Scientist: The target is prefoldin subunit beta from Archaeoglobi: MGELPPQVQNLVAQLQQLQQQLQAVITQRAQVEALLRDTEQALEELQKVDDETPVYKAVGNILVKEKKEDVIKELTEKKETYEIRIKTLQRQEEKLRERFAETQQKLQNLLSPQAG

The starting binder is: SEAERRERVALAVLREVVEAARRRGLRLEALMIIPRRPPMPLHVFVRAGPEAFRRLKREVFEIARRHERASGISINVTIRAVSSGLPPRR

This is the structural model for those sequences.
């Protein structure tokens, strides 16, 4: 508890929870953005490679030799997935920021001395 | 040929990285190497928490550097963790 009224304590706890949630979403978005950049770099590197150069990848325990064309298709699909995930995380971030601002305003109104 | 040598090195690296992830119980989301004119790009995307990721990353770099020293073929390592904090796209 604390010396603050319960209504104030509840709002402070909400702000702390929202800040933690926002930090988690920001961290996840940064991680997916890094994956997107690395995927784009791989696509750029493949453009420098002739069609006869093999690409090797692991699928579970199986090592697979693939054509450049097939790998480009796979990486393009991953890129699109990451782009969609970034947009989802951006919307979650926006929503959390809005909730944070609303809760912060409620706290401000409650603490502000208003003399008619 | 030099192309064949690059391919043999690339396959050896892939096998060791797969085994390193398997020993740690980690899921590789992507693992790829291109045996082109050096530096050969190696991309590793793994689903792991921070500590497991740090340990795998250390071993992947050790694998790459050992093969570089033995073969003289440079390997450019890109390794990232995929967080599982939010569900995949729906």
């Amino acid at each position: 508890m604390g010396e603050l009224p319960p209504q104030v304590q509840n709002l402070v706890a909400q702000l702390q929870q929202l800040q933690q949630q926002l930090q988690a979403v920001i961290t996840q978005r940064a991680q997916v953005e890094a994956l997107l950049r690395d995927t784009e770099q791989a696509l750029e590197e493949l453009q420098k490679v002739d069609d006869e150069t093999p690409v090797y990848k692991a699928v579970g325990n199986i090592l697979v030799k693939e054509k450049k064309e097939d790998v480009i298709k796979e990486l393009t699909e991953k890129k699109e997935t990451y782009e969609i995930r970034i947009k989802t995380l951006q919307r979650q971030e926006e929503k959390l920021r809005e909730r944070f601002a609303e809760t912060q305003q409620k706290l401000q109104n409650l603490l502000s001395p208003q003399a008619g | 040929s030099e192309a064949e040598r690059r391919e043999r090195v690339a396959l050896a690296v892939l096998r060791e990285v797969v085994e390193a992830a398997r020993r740690r119980g980690l899921r590789l989301e992507a693992l790829m190497i291109i045996p082109r004119r050096p530096p050969m790009p190696l991309h590793v995307f793994v689903r792991a928490g921070p500590e497991a990721f740090r340990r795998l990353k250390r071993e992947v770099f050790e694998i790459a550097r050992r093969h570089e020293r033995a073969s003289g073929i440079s390997i450019n390592v890109t390794i990232r963790a995929v967080s599982s904090g939010l569900p995949p796209r729906r």

Every structure and binding outcome here comes from computation rather than experiment.

Binder G85, in a loop, grazes target Q28. Does G85A give the target a stronger partner?

Colleague: No, an equivalent one is predicted. Alanine brushes the target's R85, and binder L86 gains contact with target V32, but the starting sequence remains the working design.

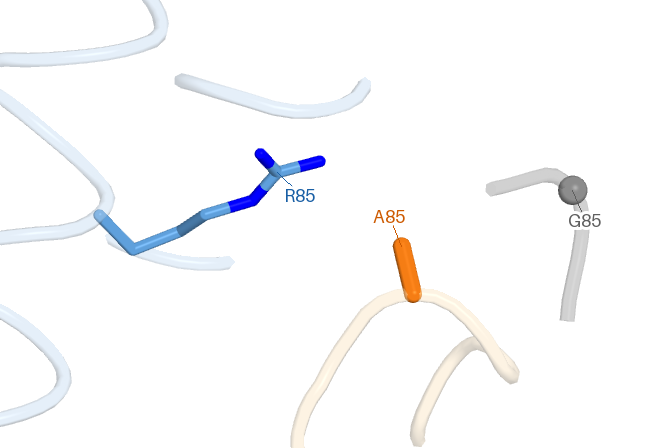
G85A near target R85, with the old binder laid onto the new pose, the old residue gray, the new orange and the target blue. Only one of the repeated predictions is pictured each time, with dashes for its possible hydrogen bonds; the text follows the consensus of the predictions, so the two can differ.

Scientist: Binder R22, in the first helix, has no steady target contact. Is R22K a keep, a cut or indifferent?

Colleague: Indifferent; predicted binding is flat. Lysine only skims target N61, so arginine stays.

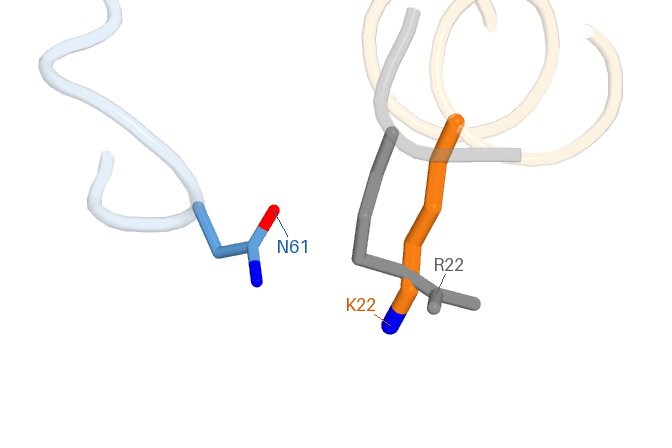
R22K with target N61.

Scientist: Binder H43, on the second strand, rests against target A42. Which way would binding move with H43F?

Colleague: Upward, the predictions say. Phenylalanine packs against both A42 and E45 of the target helix, and its less polar ring probably suits that surface. H43F joins the working design.

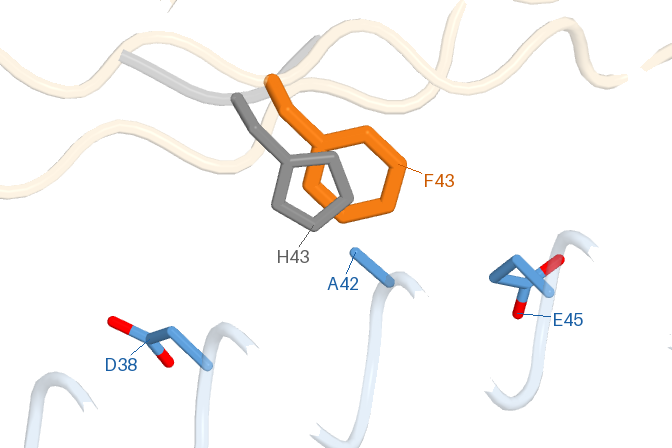
H43F with target D38, A42 and E45.

Scientist: With F43 now against target A42 and E45, is the F43Y version a better binder?

Colleague: No, they are predicted to be on par. Tyrosine keeps only the A42 contact, while binder F45 picks up target L35. The hydroxyl seems to add no net benefit, so F43 stays.

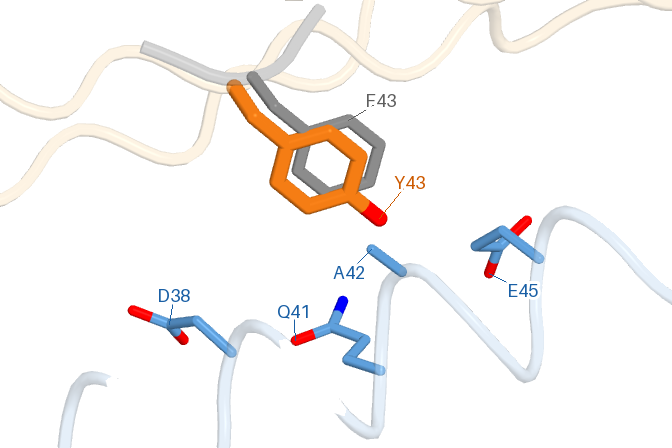
F43Y with target D38, Q41, A42 and E45.

Scientist: Binder I34, on the first strand, sits against target L46, V49 and V55. How does I34V affect recognition?

Colleague: Predicted recognition suffers. Valine holds V49 and V55 but loses L46. Being one carbon smaller, it probably fills this hydrophobic patch less well.

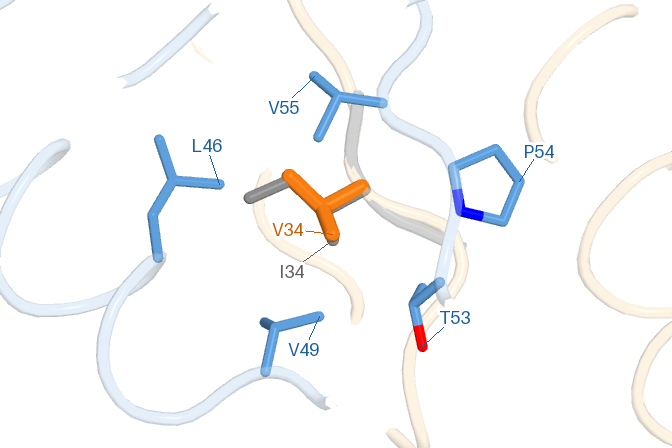
I34V with target L46, V49 and V55.

Scientist: Binder L11, in the first helix, leans on target Y56. Does L11Y make a stronger partner?

Colleague: No, a weaker one is predicted. Tyrosine touches target L63 as well as Y56, so the contacts alone don't explain the loss. A bulkier, more polar side chain may fit less comfortably.

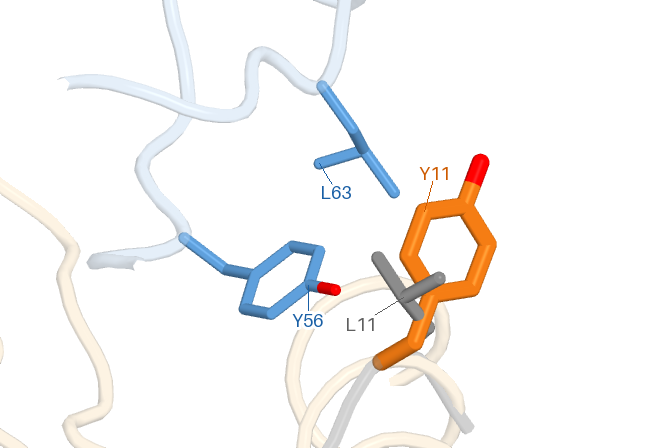
L11Y with target Y56 and L63.

Scientist: In the working design, R22 just reaches target N61. What is your call on R22N: keep, cut or indifferent?

Colleague: Indifferent; computed binding is level. Asparagine hydrogen-bonds to N61, but that may only replace a bond to water. R22 stays.

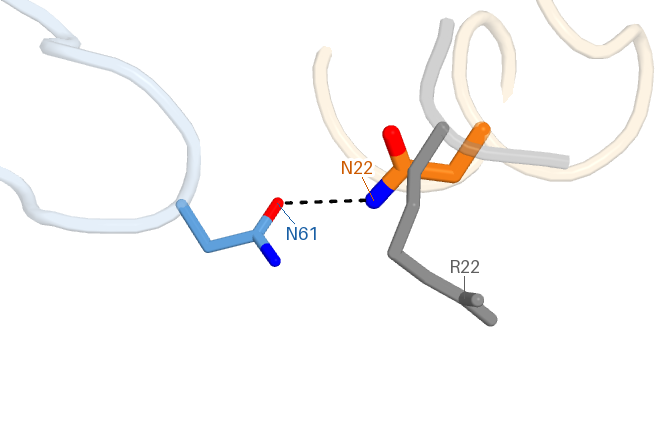
R22N with target N61.

Scientist: Back to binder I34 and its contacts with target L46, V49 and V55. If the working design acquires I34D, where does binding go?

Colleague: Sharply downward, by prediction. No reliable pose emerges, so new contacts can't be described. Burying a charge among hydrophobic side chains is probably very costly.

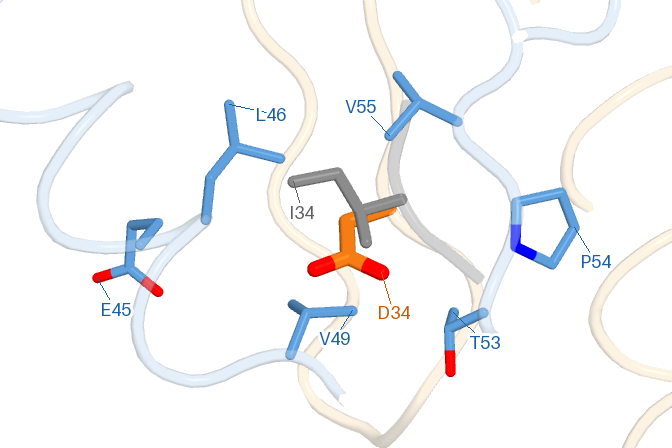
I34D laid onto the earlier design's pose, with target E45, L46, V49 and V55.

Scientist: Binder P38 lies in a loop without steady target contact. Is the P38R version a better binder?

Colleague: Yes, it is predicted to be better, and P38R is carried forward. Arginine makes no steady contact either, but other contacts change. Binder M32, I34 and R36 gain target L75, E45 and T53, respectively. Binder I34 loses target V55, P35 loses target P54, and R36 loses its salt bridge to target E45. Replacing a rigid proline may let the loop resettle, though the contacts give no clear cause.

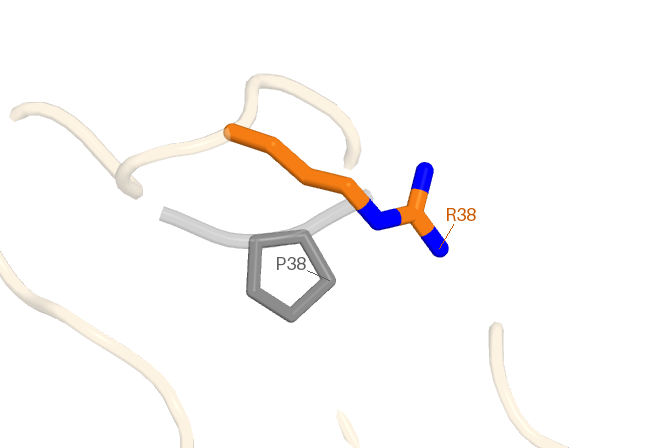
P38R, with no target residue close enough to draw.

Scientist: Binder F45, on the second strand, lies against target L35 and D38. Is F45H one to keep, cut or shrug at?

Colleague: Keep; predicted binding improves greatly. Histidine retains L35 and hydrogen-bonds to D38, although binder I34 loses target E45 and V49. A ring with a hydrogen-bond donor probably suits a spot where a leucine adjoins a carboxylate. F45H enters the working design.

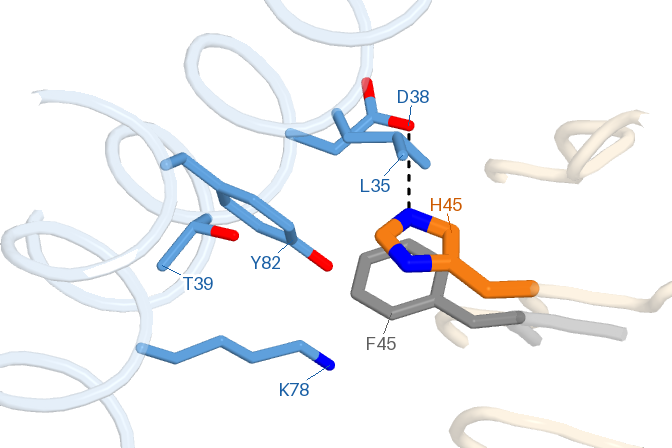
F45H with target L35, D38, K78 and Y82.

Scientist: Binder M32, on the first strand, contacts target V55 and K57. What does M32F do to recognition?

Colleague: Modelled recognition is essentially the same. The ring keeps both and adds target A42 and L75, while binder I34 regains target V55. More contact need not mean a better fit, and M32 stays.

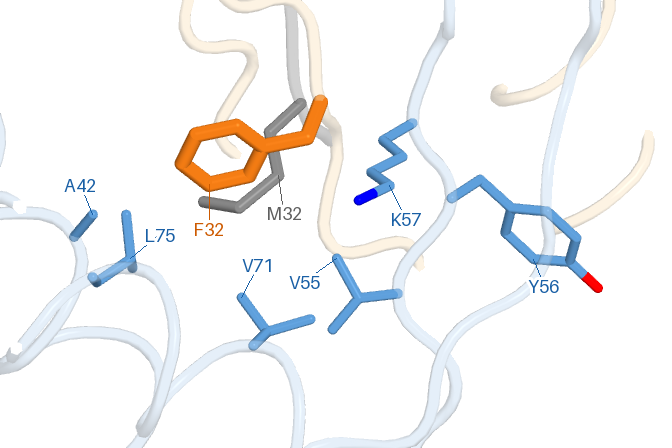
M32F with target A42, V55, K57 and L75.

Scientist: Binder loop residue R37 forms a salt bridge with target E45 and touches target V49 and the like-charged K48. Does R37D give a stronger partner?

Colleague: No, an equivalent one is expected, so R37 stays. Aspartate has no steady contact, and the pose shifts. Binder L31 loses its packing and backbone bond with target A58, and binder L11 loses target L63. Binder L28 and A30 form backbone hydrogen bonds to target G60 and A58, and binder E29 forms a salt bridge with target K78. The gains may offset the losses.

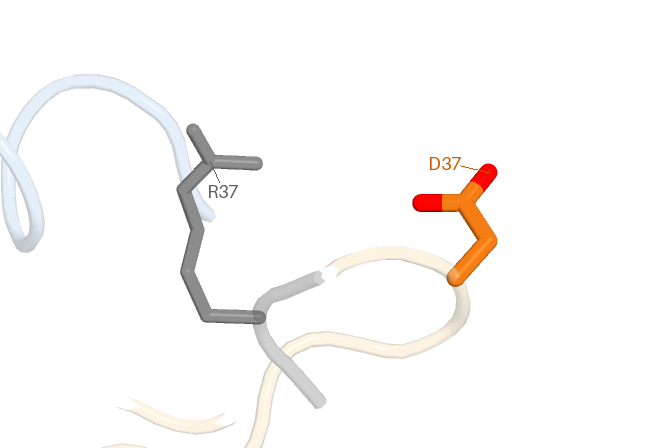
R37D, with the old binder laid onto the new pose and no target residue close enough to draw.

Scientist: Binder F43 currently meets target Q41 and A42. Which way would binding move on going back with F43H?

Colleague: Downward, according to the predictions. Histidine touches the same pair, while binder L11 loses target L63. As in the opposite substitution, the more hydrophobic ring seems to suit this spot better.

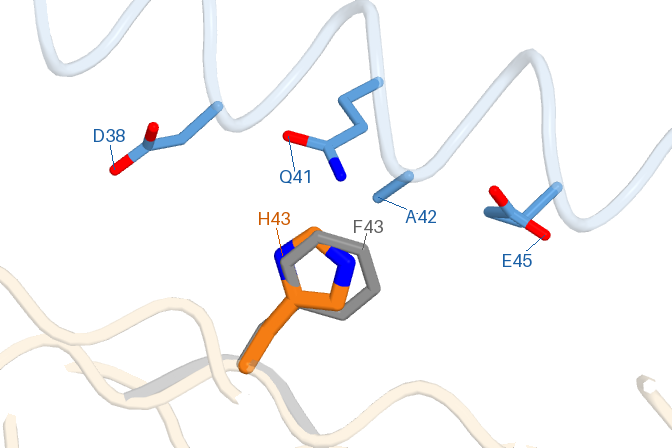
F43H with target D38, Q41, A42 and E45.

Scientist: Binder S83, in a loop, hydrogen-bonds to target Q31. Is the S83Y version a better binder?

Colleague: No, the two are computed to be on par. Tyrosine trades the hydrogen bond for packing against Q31, apparently an even exchange, and serine stays.

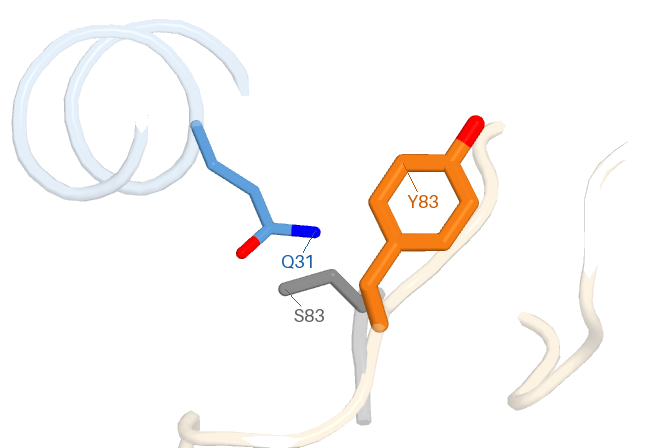
S83Y with target Q31.

Scientist: Binder I33, on the first strand, shares a backbone hydrogen bond with target Y56. How does recognition respond to I33M?

Colleague: It looks unchanged in the predictions, so I33 stays. The bond persists, presumably because it doesn't involve the side chain. Binder I34 gains target E45 and V49, while binder P41 loses target E45.

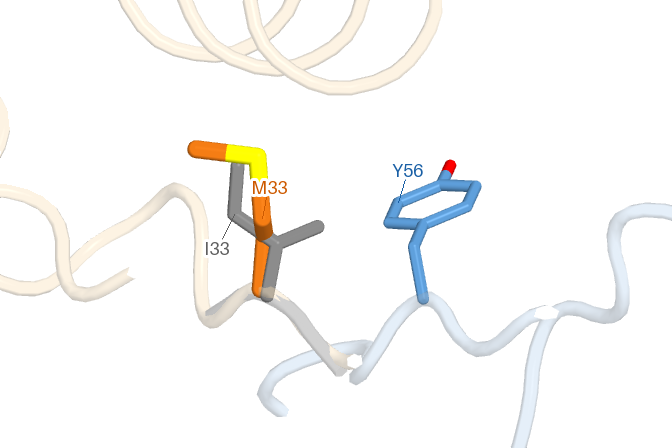
I33M with target Y56.

Scientist: This step returns to binder R37, bridged to target E45 and lying against target K48 and V49. Keep, cut or indifferent on R37V?

Colleague: Indifferent; expected binding is flat, and R37 remains. Valine packs against E45 and V49, and binder I34 gains target V55. Losing the salt bridge may be balanced by ending the repulsion with K48.

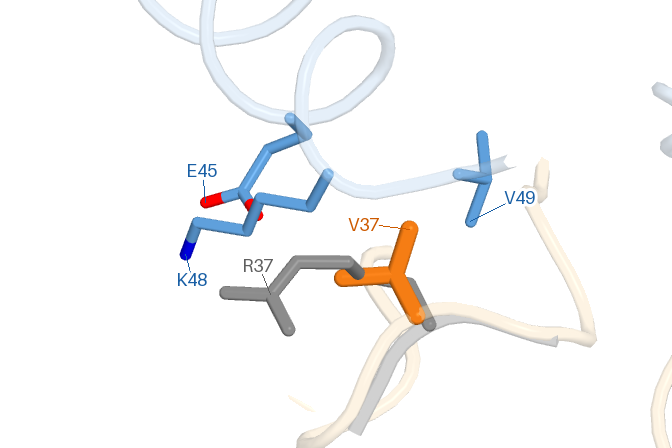
R37V with target E45, K48 and V49.

Scientist: Binder E59, in the second helix, makes no lasting target contact. Where would E59A move binding?

Colleague: Probably nowhere; the prediction is flat. Alanine doesn't engage the target either, and E59 stays.

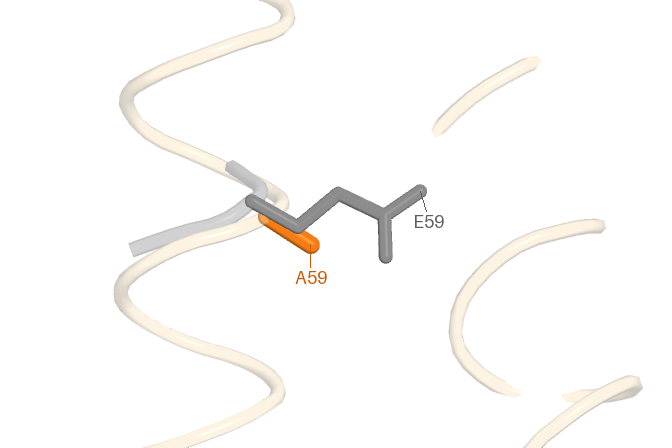
E59A, with no target residue close enough to draw.

Scientist: Binder R15, in the first helix, only brushes target L63. Does R15S make a better binder?

Colleague: No, they are modelled as on par. Serine's contact with L63 is just as marginal, suggesting this side chain contributes little. R15 stays.

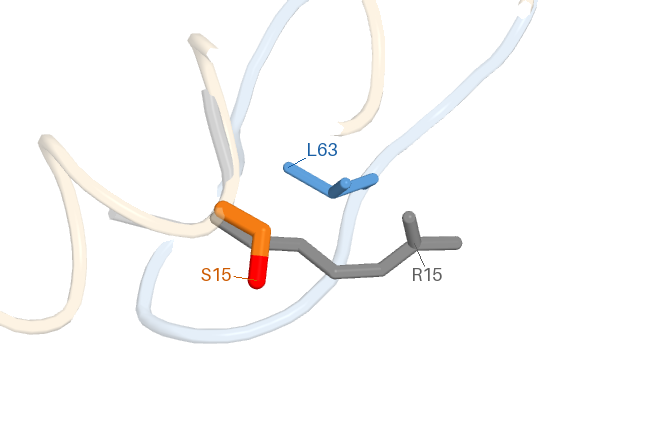
R15S with target L63.

Scientist: Binder H45 rests on target L35 and hydrogen-bonds to target D38. What is the effect of H45R on recognition?

Colleague: Recognition is predicted to suffer. Arginine keeps L35 and hydrogen-bonds to target Y82, and binder T78 gains a hydrogen bond to target Q41. However, the D38 bond is gone and the positive charge lands near target K78, which probably outweighs those gains.

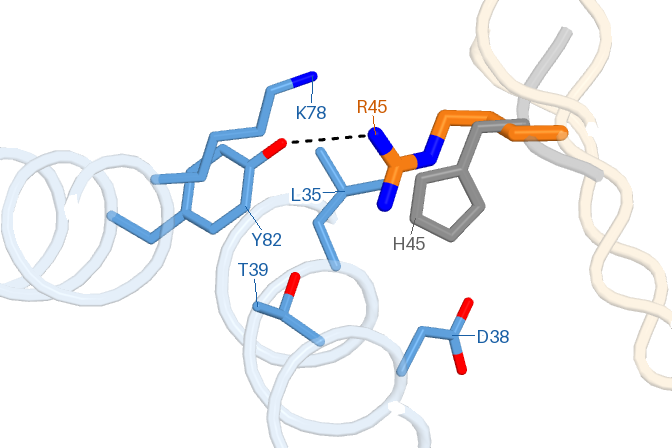
H45R with target L35, D38, K78 and Y82.

Scientist: Which design comes out best overall?

Colleague: The one carrying P38R+H43F+F45H, predicted to bind far better than the start, with a confidently modelled interface: SEAERRERVALAVLREVVEAARRRGLRLEALMIIPRRRPMPLFVHVRAGPEAFRRLKREVFEIARRHERASGISINVTIRAVSSGLPPRR

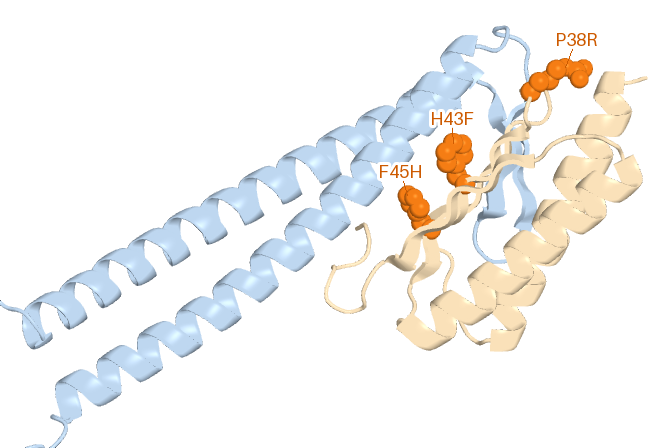
The whole final complex, with the target pale blue, the binder pale orange and the P38R+H43F+F45H side chains as orange spheres.

Scientist: So what does this target want from a binder?

Colleague: The favored design pairs a strand with the target, through backbone hydrogen bonds from binder L31 and I33 to target A58 and Y56. Beside it, binder L11 and L14 cover target Y56 and L63. The predictions favor leucine over tyrosine at binder position 11, and at 34 a hydrophobic side chain long enough to reach target L46.

Along the target helix, they favor phenylalanine or tyrosine at binder position 43, over target A42, and histidine at 45, serving both target L35 and D38. Binder R80 also forms a salt bridge with that aspartate, though no substitution tests it. Arginine is preferred to proline at binder position 38, apparently for indirect reasons.

They argue against shrinking I34 and especially against making it acidic, and against histidine at 43 or arginine at 45. The substitutions tried at binder positions 15, 22, 32, 33, 37, 59, 83 and 85 leave predicted binding about level, even where they add contacts.